# An antibody interface on a phage head closure protein

## The covered surface

The antibody covered a surface of the phage head closure protein from Bacillus infantis that was built mainly of strands, with adjoining loops and a short helical stretch. Every structure and binding outcome described here came from computational prediction rather than measurement. Residues were numbered sequentially along each chain, without an antibody numbering scheme.

Target sequence: MNDILLFPSIVTVEDDLGQTEEIETYSNRVFCEKRPIAQTEFYQAGQAGIKPSRLLVVSVFDYSSQEKLMYNGKEYSVYRIYERPDDKVELYCEVRAGG

Starting antibody variable domains: VH: EVKLEESGGGLVQPGGSMKLSCAASGFTLSDDFIDWVRQSPEKGLEWVAEIINIVKPTAIHYAESVKGRFTVSRDDSKSSVYLQMNSLRAEDTGIYYCSGFAFLYWGQGTLVTVSA VL: QVVLTQSPGIMSASPGEKVTITCSASSSVNTIYWFQQKPGTSPKLWIYSTTDLESGVPARFRGSGSGTSYSLTISRMEAEDAATYYCQQHQSTYTTFGGGTKLEIK

Predicted structure:
């Protein structure tokens, strides 16, 4: 694997008034590999109104059912996965609105 | 070729201040992570801080042992990250590394000695 | 924060011996990273995502484990494997390292 994506983490922060809140930040660094999306994926996803944008492969040990990620400065939704027999997970991603 | 180079270490008295620099070349600092990690014989490797440049707004996090005393900053025009260390203590003594790309790349380290 | 405890702290192995270094986490983590460090040099990423060997790492190395129990195994010790090995987790914002295991050649 020769690239990085970010999964969300929840961090606790304190504002100027001493109150604490939990915010979501993309700080969980995961090694990944970008792979080409098969033409059949575009067809099948399109029938569900989904526009595939990225296929990102990660270790199964780095995946804990995250529904979104950041890759190359863009936010993506994970709309489906495929767990390969070699302990990798394929993450099929669509660009998120607003990003 | 990716290269990270730390500088700015030296001898400082307890309670003093010091600023470390991490110069990056061979990759784009604004699209990456930089971590500060220190090493001592007593504690081994100890994570100090991270700056995550790829997210907006830039995320910065500190180890509890340094929070409030250390400040990370960056200067993208110089491809550099800085660690401002204030209120230094003897336990801050060690070799300070900067590390990038999820700990794949490491600089050579710079020695900080806090001694009366 | 997750405390990582490595065992043993120091060990020796003859060429050809199998070596196992363990890393115990104070609470469950999804994955562990391993670093190799030789005297006078910076740490090198050695194993990532629990099991994946970094580029250039010999195939005699293996990472395994889950939950709170992880290990690095060398199937047949070579002289060049003498180094200090650190485990690490950076699953969240609080990255932590193990105390290290110094592996010496007999």
């Amino acid at each position: 694997m020769n690239d990085i994506l970010l999964f969300p983490s929840i961090v606790t922060v304190e504002d100027d008034l001493g109150q604490t809140e939990e915010i979501e930040t993309y700080s969980n660094r995961v090694f990944c590999e970008k792979r080409p999306i098969a033409q059949t994926e575009f067809y099948q996803a399109g029938q569900a109104g989904i526009k595939p944008s990225r296929l990102l492969v990660v270790s199964v040990f780095d995946y804990s059912s995250q529904e979104k990620l950041m890759y190359n400065g863009k936010e993506y939704s994970v709309y489906r996965i495929y767990e390969r027999p070699d302990d990798k997970v394929e993450l099929y991603c669509e660009v998120r609105a607003g990003g | 070729e990716v290269k990270l180079e730390e500088s700015g270490g030296g001898l400082v008295q307890p309670g003093g201040s010091m600023k470390l620099s991490c110069a990056a070349s061979g990759f784009t600092l604004s699209d990456d992570f930089i971590d500060w990690v220190r090493q001592s014989p007593e504690k081994g490797l100890e994570w100090v801080a991270e700056i995550i440049n790829i997210v907006k707004p830039t995320a910065i996090h500190y180890a509890e042992s340094v929070k409030g005393r250390f400040t990370v900053s960056r200067d993208d025009s110089k491809s550099s990250v800085y660690l401002q260390m204030n209120s230094l203590r003897a336990e801050d003594t060690g070799i300070y590394y900067c590390s990038g790309f999820a700990f794949l790349y490491w600089g050579q380290g710079t020695l900080v000695t806090v001694s009366a | 924060q997750v405390v990582l405890t490595q065992s043993p702290g120091i060990m020796s192995a003859s060429p050809g011996e199998k070596v196992t270094i363990t890393c115990s986490a104070s609470s469950s983590v999804n994955t562990i990273y391993w670093f190799q460090q030789k005297p006078g040099t910076s740490p090198k990423l050695w194993i990532y995502s629990t099991t994946d060997l970094e580029s250039g790492v010999p195939a005699r190395f293996r990472g395994s484990g889950s939950g709170t129990s992880y290990s690095l195994t060398i199937s047949r010790m070579e002289a060049e494997d003498a180094a200090t090995y650190y485990c690490q987790q950076h699953q969240s914002t609080y990255t932590t390292f193990g105390g290290g295991t110094k592996l010496e050649i007999k």

In the starting complex, target Arg29 formed salt bridges with heavy-chain Asp35 and Glu50, while target Phe31 lay among nonpolar and aromatic side chains from both antibody chains. The light chain also reached the target's helical Phe61 and Asp62. Each variant was made from, and compared with, the current lead, meaning the best design up to that point.

## The third loops of both chains

Changing light-chain threonine 93 to valine, in CDR-L3, improved predicted binding. Both residues rested against target Val11, and replacing a hydroxyl with a methyl group plausibly suited that nonpolar neighbour. Elsewhere, heavy-chain Val55 reached target Met70, heavy-chain Ile54 left target Leu6, and light-chain Gln91 lost a backbone hydrogen bond to target Asn28. This variant became the current lead.

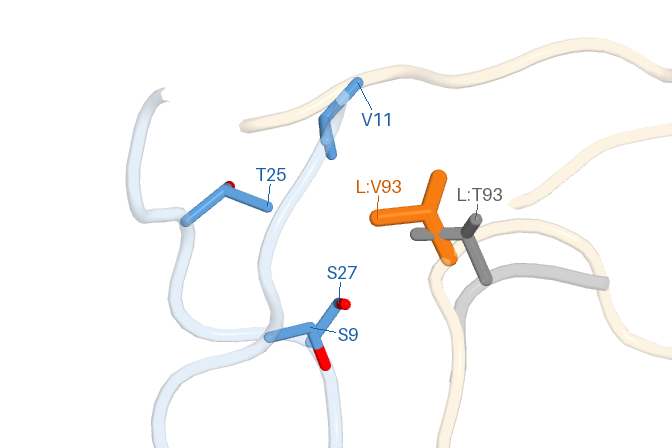
Light-chain threonine 93 to valine, with the old side chain in gray, the new one in orange, and target Ser9, Val11, Thr25 and Ser27 in blue. In every panel, a dashed line is a polar contact in that particular model; the description keeps to bonds found in a majority of the models.

Predicted affinity decreased with heavy-chain phenylalanine 101 to histidine, in CDR-H3. Phenylalanine had lain against target Asp3, Ile4 and Phe31; histidine kept only Ile4 of these and added a hydrogen bond to the backbone of target Asn2. Light-chain His90 also stopped packing against target Arg29. In this setting, the new bond apparently did not repay the lost packing.

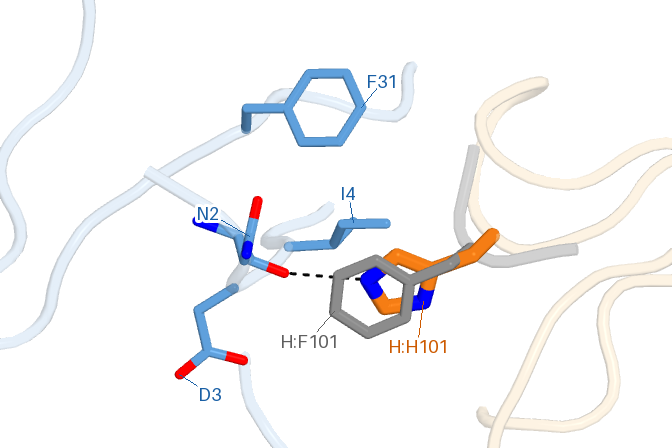
Heavy-chain phenylalanine 101 to histidine, beside target Asn2, Asp3, Ile4 and Phe31.

Light-chain threonine 95 to alanine left predicted binding essentially unchanged. This CDR-L3 threonine had only grazed target Arg29, and alanine made no persistent contact, so there was probably little to lose. The substitution was not retained.

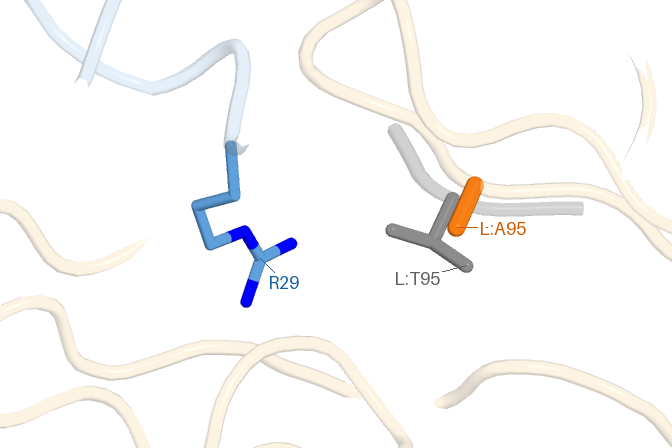
Light-chain threonine 95 to alanine, shown with target Arg29.

A variant combining light-chain threonine 31 to serine and histidine 90 to asparagine reduced predicted binding. In CDR-L1, serine preserved the contact with target Phe61. In CDR-L3, histidine had packed against target Arg29 and hydrogen-bonded to its backbone, whereas asparagine merely brushed Asn28 and Arg29. The contacts pointed toward position 90, although this pair could not establish the cause.

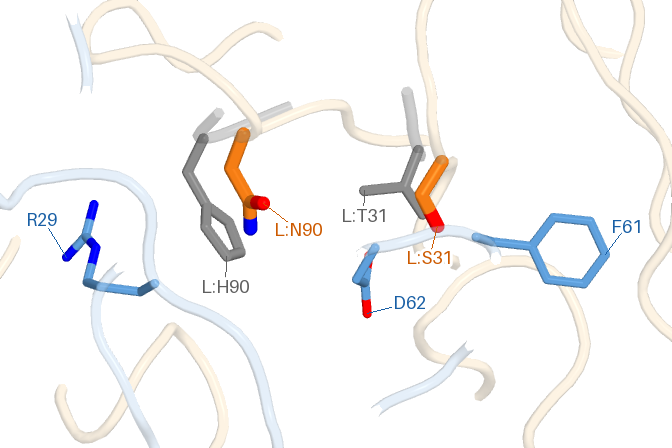
Light-chain histidine 90 to asparagine and threonine 31 to serine, with target Arg29, Phe61 and Asp62.

## Target Arg29 and its surroundings

Heavy-chain aspartate 35 to methionine together with glutamate 50 to leucine was predicted to be severely damaging. These acids, in CDR-H1 and CDR-H2 respectively, had each formed a salt bridge with target Arg29. The variant could not be placed reliably on the target, so its contacts were unknown. Removing both acids probably left the arginine's positive charge without a partner.

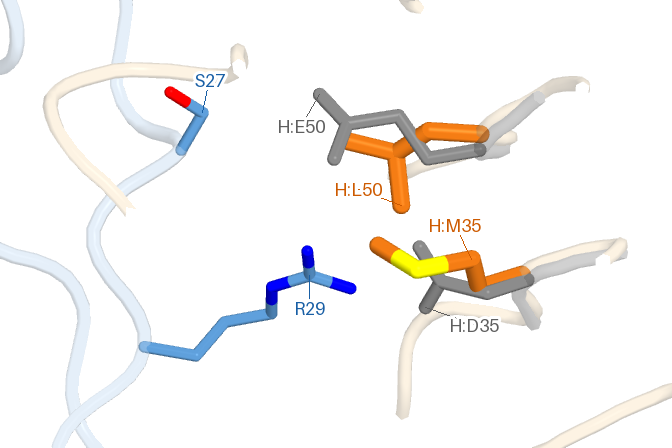
Heavy-chain aspartate 35 to methionine and glutamate 50 to leucine, laid onto the earlier design's pose beside target Ser27 and Arg29.

In CDR-H2, heavy-chain valine 55 to asparagine was predicted to be tolerated, with no clear gain. Valine had touched target Tyr26 and Met70. Asparagine stayed against Tyr26 and hydrogen-bonded to its backbone but gave up Met70, an exchange that appeared roughly even. The current lead kept valine.

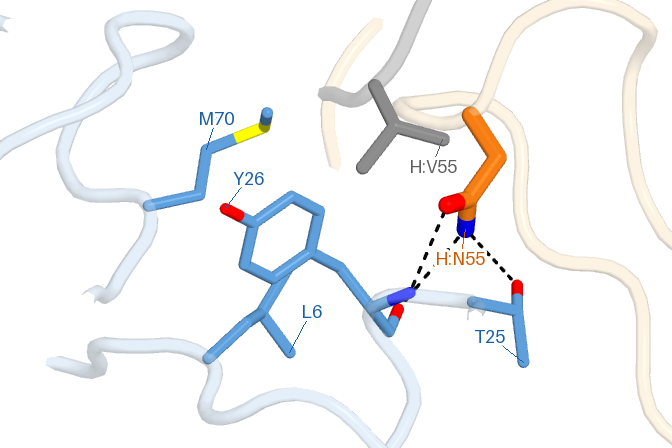
Heavy-chain valine 55 to asparagine, among target Leu6, Thr25, Tyr26 and Met70.

Predicted binding was about unchanged when heavy-chain phenylalanine 33 to histidine accompanied heavy-chain phenylalanine 101 to histidine. In CDR-H1, His33 retained contact with target Arg29 but lost Ile4 and Leu6. His101 again touched target Ile4 and bonded to the Asn2 backbone, while heavy-chain Phe103 gained contact with Arg29. Since His101 alone had been unfavorable, some compensation seemed likely, but the contacts did not clearly explain it. Neither substitution was kept.

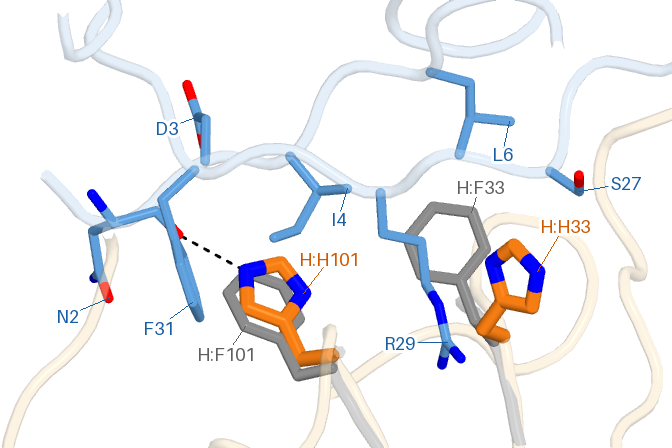
Heavy-chain phenylalanines 33 and 101 to histidine, with target Asn2, Ile4, Leu6, Arg29 and Phe31.

On its own, light-chain histidine 90 to asparagine decreased predicted affinity. The packing and backbone hydrogen bond with target Arg29 gave way to glancing contacts with Ser27, Asn28 and Arg29, although heavy-chain Phe101 gained contact with target Asn2. This substitution was therefore enough to cause a loss without the accompanying serine, perhaps because asparagine was too short to reach the same backbone site.

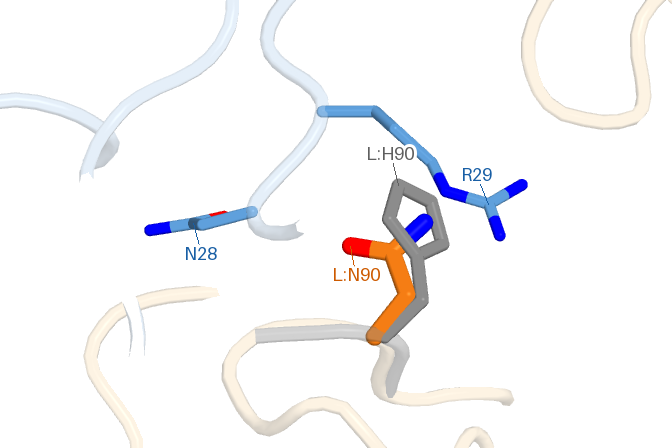
Light-chain histidine 90 to asparagine, next to target Asn28 and Arg29.

Light-chain histidine 90 to glutamine also reduced predicted binding. The longer amide only skimmed target Asn28 and Arg29, and heavy-chain Phe101 again picked up target Asn2. Length alone thus seemed insufficient: histidine's rigid ring may have positioned a hydrogen-bonding group in a way neither amide could.

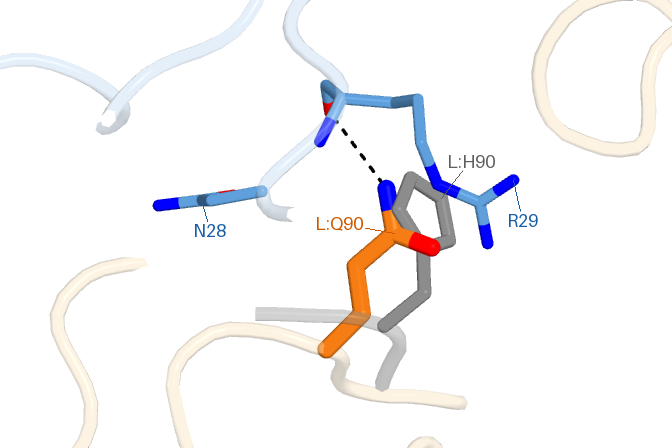
Light-chain histidine 90 to glutamine, next to target Asn28 and Arg29.

Predicted affinity increased with light-chain tyrosine 94 to proline. Neither residue made lasting contact with the target, so the contacts offered no explanation. Proline restricts backbone motion and may have steadied CDR-L3 in a useful shape. The substitution joined light-chain Val93 in the current lead.

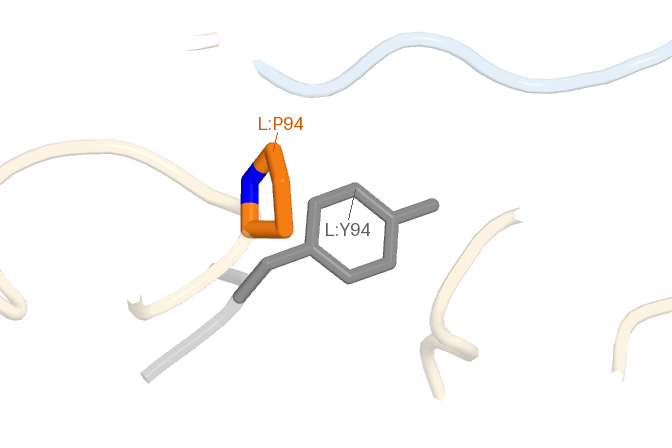
Light-chain tyrosine 94 to proline, with no target residue near enough to be drawn.

## Polar contacts at target Asp62 and Arg29

Pairing light-chain serine 49 to leucine with light-chain glutamine 91 to leucine sharply reduced predicted binding. Ser49, in CDR-L2, had hydrogen-bonded to target Asp62, while Gln91, in CDR-L3, had made a backbone hydrogen bond with target Ser9 and leaned on Asn28. No dependable arrangement of the complex emerged. Leucine may have fitted poorly into these polar surroundings, but the two effects could not be separated.

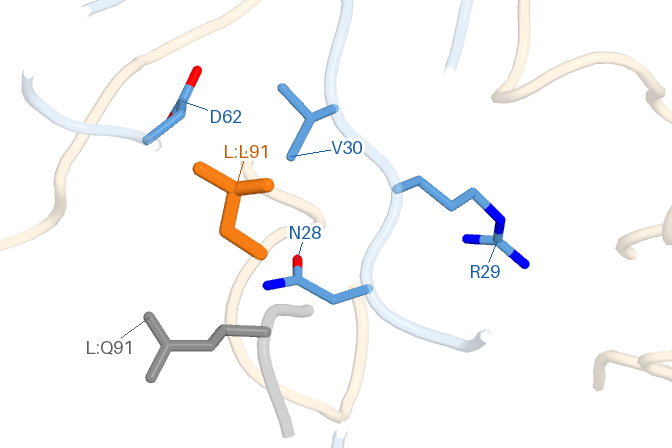
Light-chain glutamine 91 to leucine, with target Asn28, Arg29, Val30 and Asp62.

Heavy-chain phenylalanine 33 to serine together with glutamate 50 to leucine was predicted to be advantageous. Phe33 had covered target Ile4, Leu6 and Arg29, whereas serine hydrogen-bonded to Arg29. Leu50 packed against that arginine in place of the former salt bridge. Light-chain Tyr48 gained contact with target Met1, and heavy-chain His61 lost contact with target Thr25.

Unlike the earlier variant containing Leu50, this one retained heavy-chain Asp35. One acid, supported by a hydrogen bond and nonpolar packing, therefore seemed sufficient for the arginine. Neither substitution could be credited alone, and both entered the current lead.

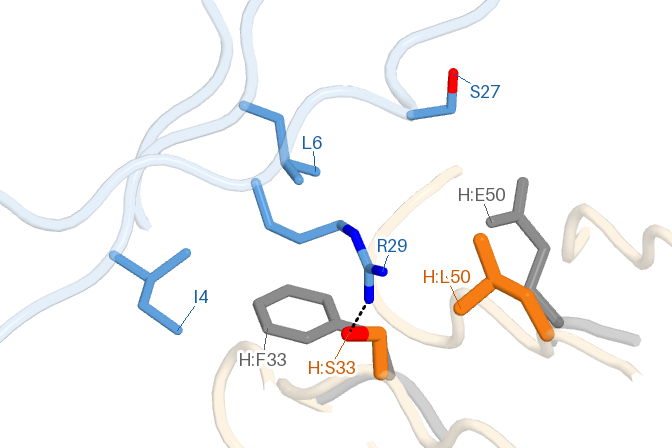
Heavy-chain phenylalanine 33 to serine and glutamate 50 to leucine, with target Ile4, Leu6, Ser27 and Arg29.

Light-chain tyrosine 48 to histidine plus serine 49 to lysine greatly decreased predicted affinity. The framework tyrosine had lain against target Met1 and Phe31, and the serine had bonded to target Asp62; the variant's position on the target was too uncertain to assign contacts. Although lysine can pair with aspartate, it may have been too large here. Both variants that enlarged Ser49 fared badly, but each carried a second substitution.

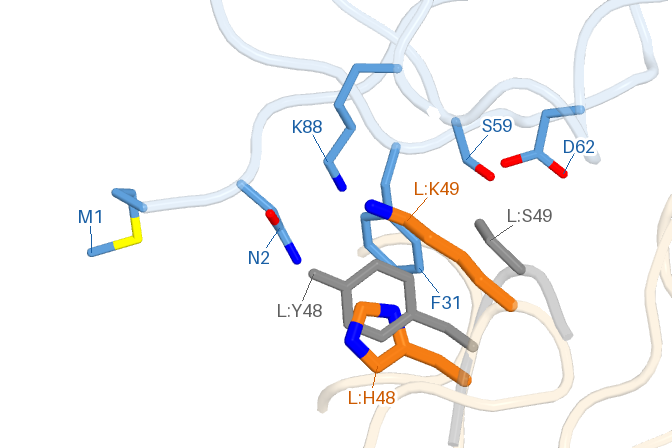
Light-chain tyrosine 48 to histidine and serine 49 to lysine, with target Met1, Phe31, Asp62 and Lys88.

## From the target's Asn72 loop to Phe31

Predicted binding was reduced by heavy-chain valine 55 to tryptophan. The large ring kept valine's contact with target Met70 and added Tyr26. Neighbouring heavy-chain Ile54 shifted from target Asn72 and Gly73 to Leu6 and Met70, and heavy-chain Ala102 gained contact with target Arg29. The added bulk may have displaced CDR-H2 from a better fit, outweighing the new contacts.

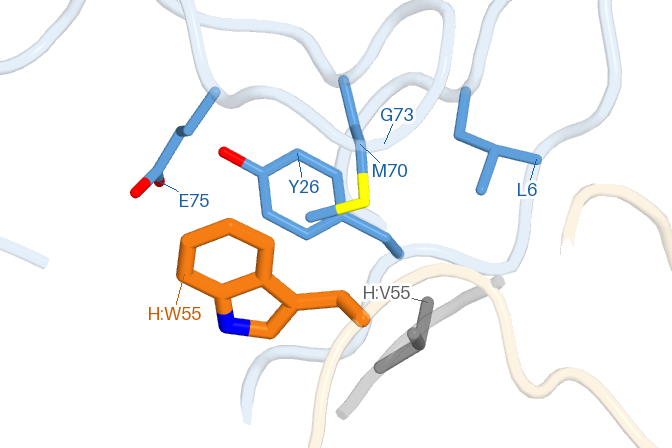
Heavy-chain valine 55 to tryptophan, among target Leu6, Tyr26, Met70, Gly73 and Glu75.

Heavy-chain isoleucine 54 to aspartate left predicted affinity much the same. Isoleucine had rested on target Asn72 and Gly73; aspartate hydrogen-bonded to both backbones and still packed against Asn72. Heavy-chain Val55 regained target Tyr26, while heavy-chain His61 exchanged target Val11 for packing and a hydrogen bond with Thr25. This target loop seemed to accept either polar or nonpolar contact, and the current lead kept isoleucine.

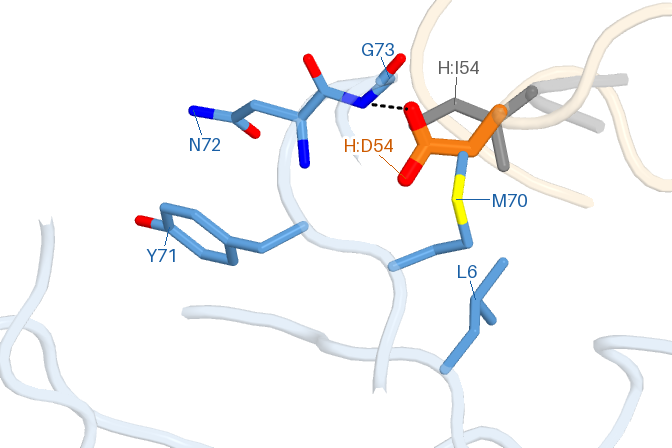
Heavy-chain isoleucine 54 to aspartate, beside target Leu6, Met70, Tyr71, Asn72 and Gly73.

Heavy-chain phenylalanine 101 to glutamate with light-chain histidine 90 to tryptophan was predicted to be strongly damaging. Phenylalanine had spanned target Asn2, Asp3, Ile4 and Phe31, a patch that glutamate scarcely reached. Tryptophan preserved the hydrogen bond to the target Arg29 backbone and added contact with Phe31. However, heavy-chain Ala102 lost Phe31, and light-chain Asn30 and Gln91 lost their respective hydrogen bonds to target Ser64 and Ser9. A charge beside nonpolar residues, crowding by tryptophan, or both could have been responsible.

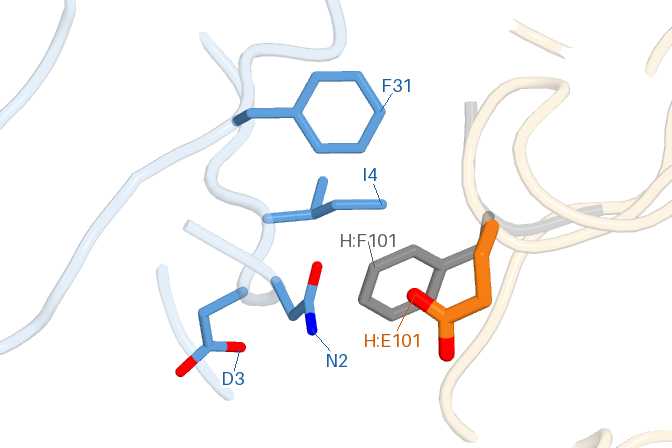
Heavy-chain phenylalanine 101 to glutamate, with target Asn2, Asp3, Ile4 and Phe31.

## The interface as a whole

The best design combined light-chain threonine 93 to valine and tyrosine 94 to proline with heavy-chain phenylalanine 33 to serine and glutamate 50 to leucine. Its predicted binding was greatly improved over the starting design, and its interface was modelled with confidence.

Final antibody variable domains: VH: EVKLEESGGGLVQPGGSMKLSCAASGFTLSDDSIDWVRQSPEKGLEWVALIINIVKPTAIHYAESVKGRFTVSRDDSKSSVYLQMNSLRAEDTGIYYCSGFAFLYWGQGTLVTVSA VL: QVVLTQSPGIMSASPGEKVTITCSASSSVNTIYWFQQKPGTSPKLWIYSTTDLESGVPARFRGSGSGTSYSLTISRMEAEDAATYYCQQHQSVPTTFGGGTKLEIK

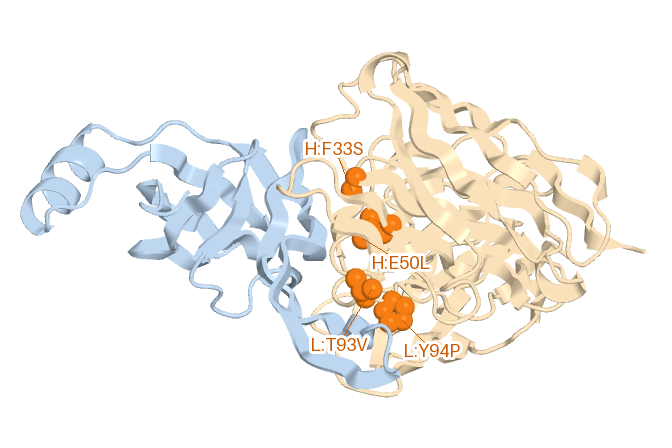
The whole final complex, with the target in pale blue, the antibody in pale orange, and side chains that differ from the start as orange spheres.

The predictions favored surrounding target Arg29 with mixed chemistry: an acid at heavy-chain position 35, a small hydrogen-bonding residue at 33 paired with leucine at 50, and light-chain His90 to engage its backbone. Target Phe31 and the amino-terminal residues were served by aromatic and nonpolar partners, notably heavy-chain Phe101 and light-chain Tyr48. At the helix, light-chain threonines covered target Phe61, and light-chain Tyr33 and Ser49 offered hydroxyls to target Asp62. In CDR-L3, the predictions preferred valine at 93, facing target Val11, followed by proline.

The predictions argued against removing both acids near Arg29, placing an amide at light-chain position 90, or putting tryptophan at heavy-chain position 55. Polar replacements for heavy-chain Phe101 were risky and depended on context, while the case against enlarging light-chain Ser49 rested on paired substitutions. Room for variation appeared at heavy-chain positions 54 and 55, where modestly sized polar residues could bond to the target backbone, and at light-chain position 95, where alanine left predicted binding about unchanged.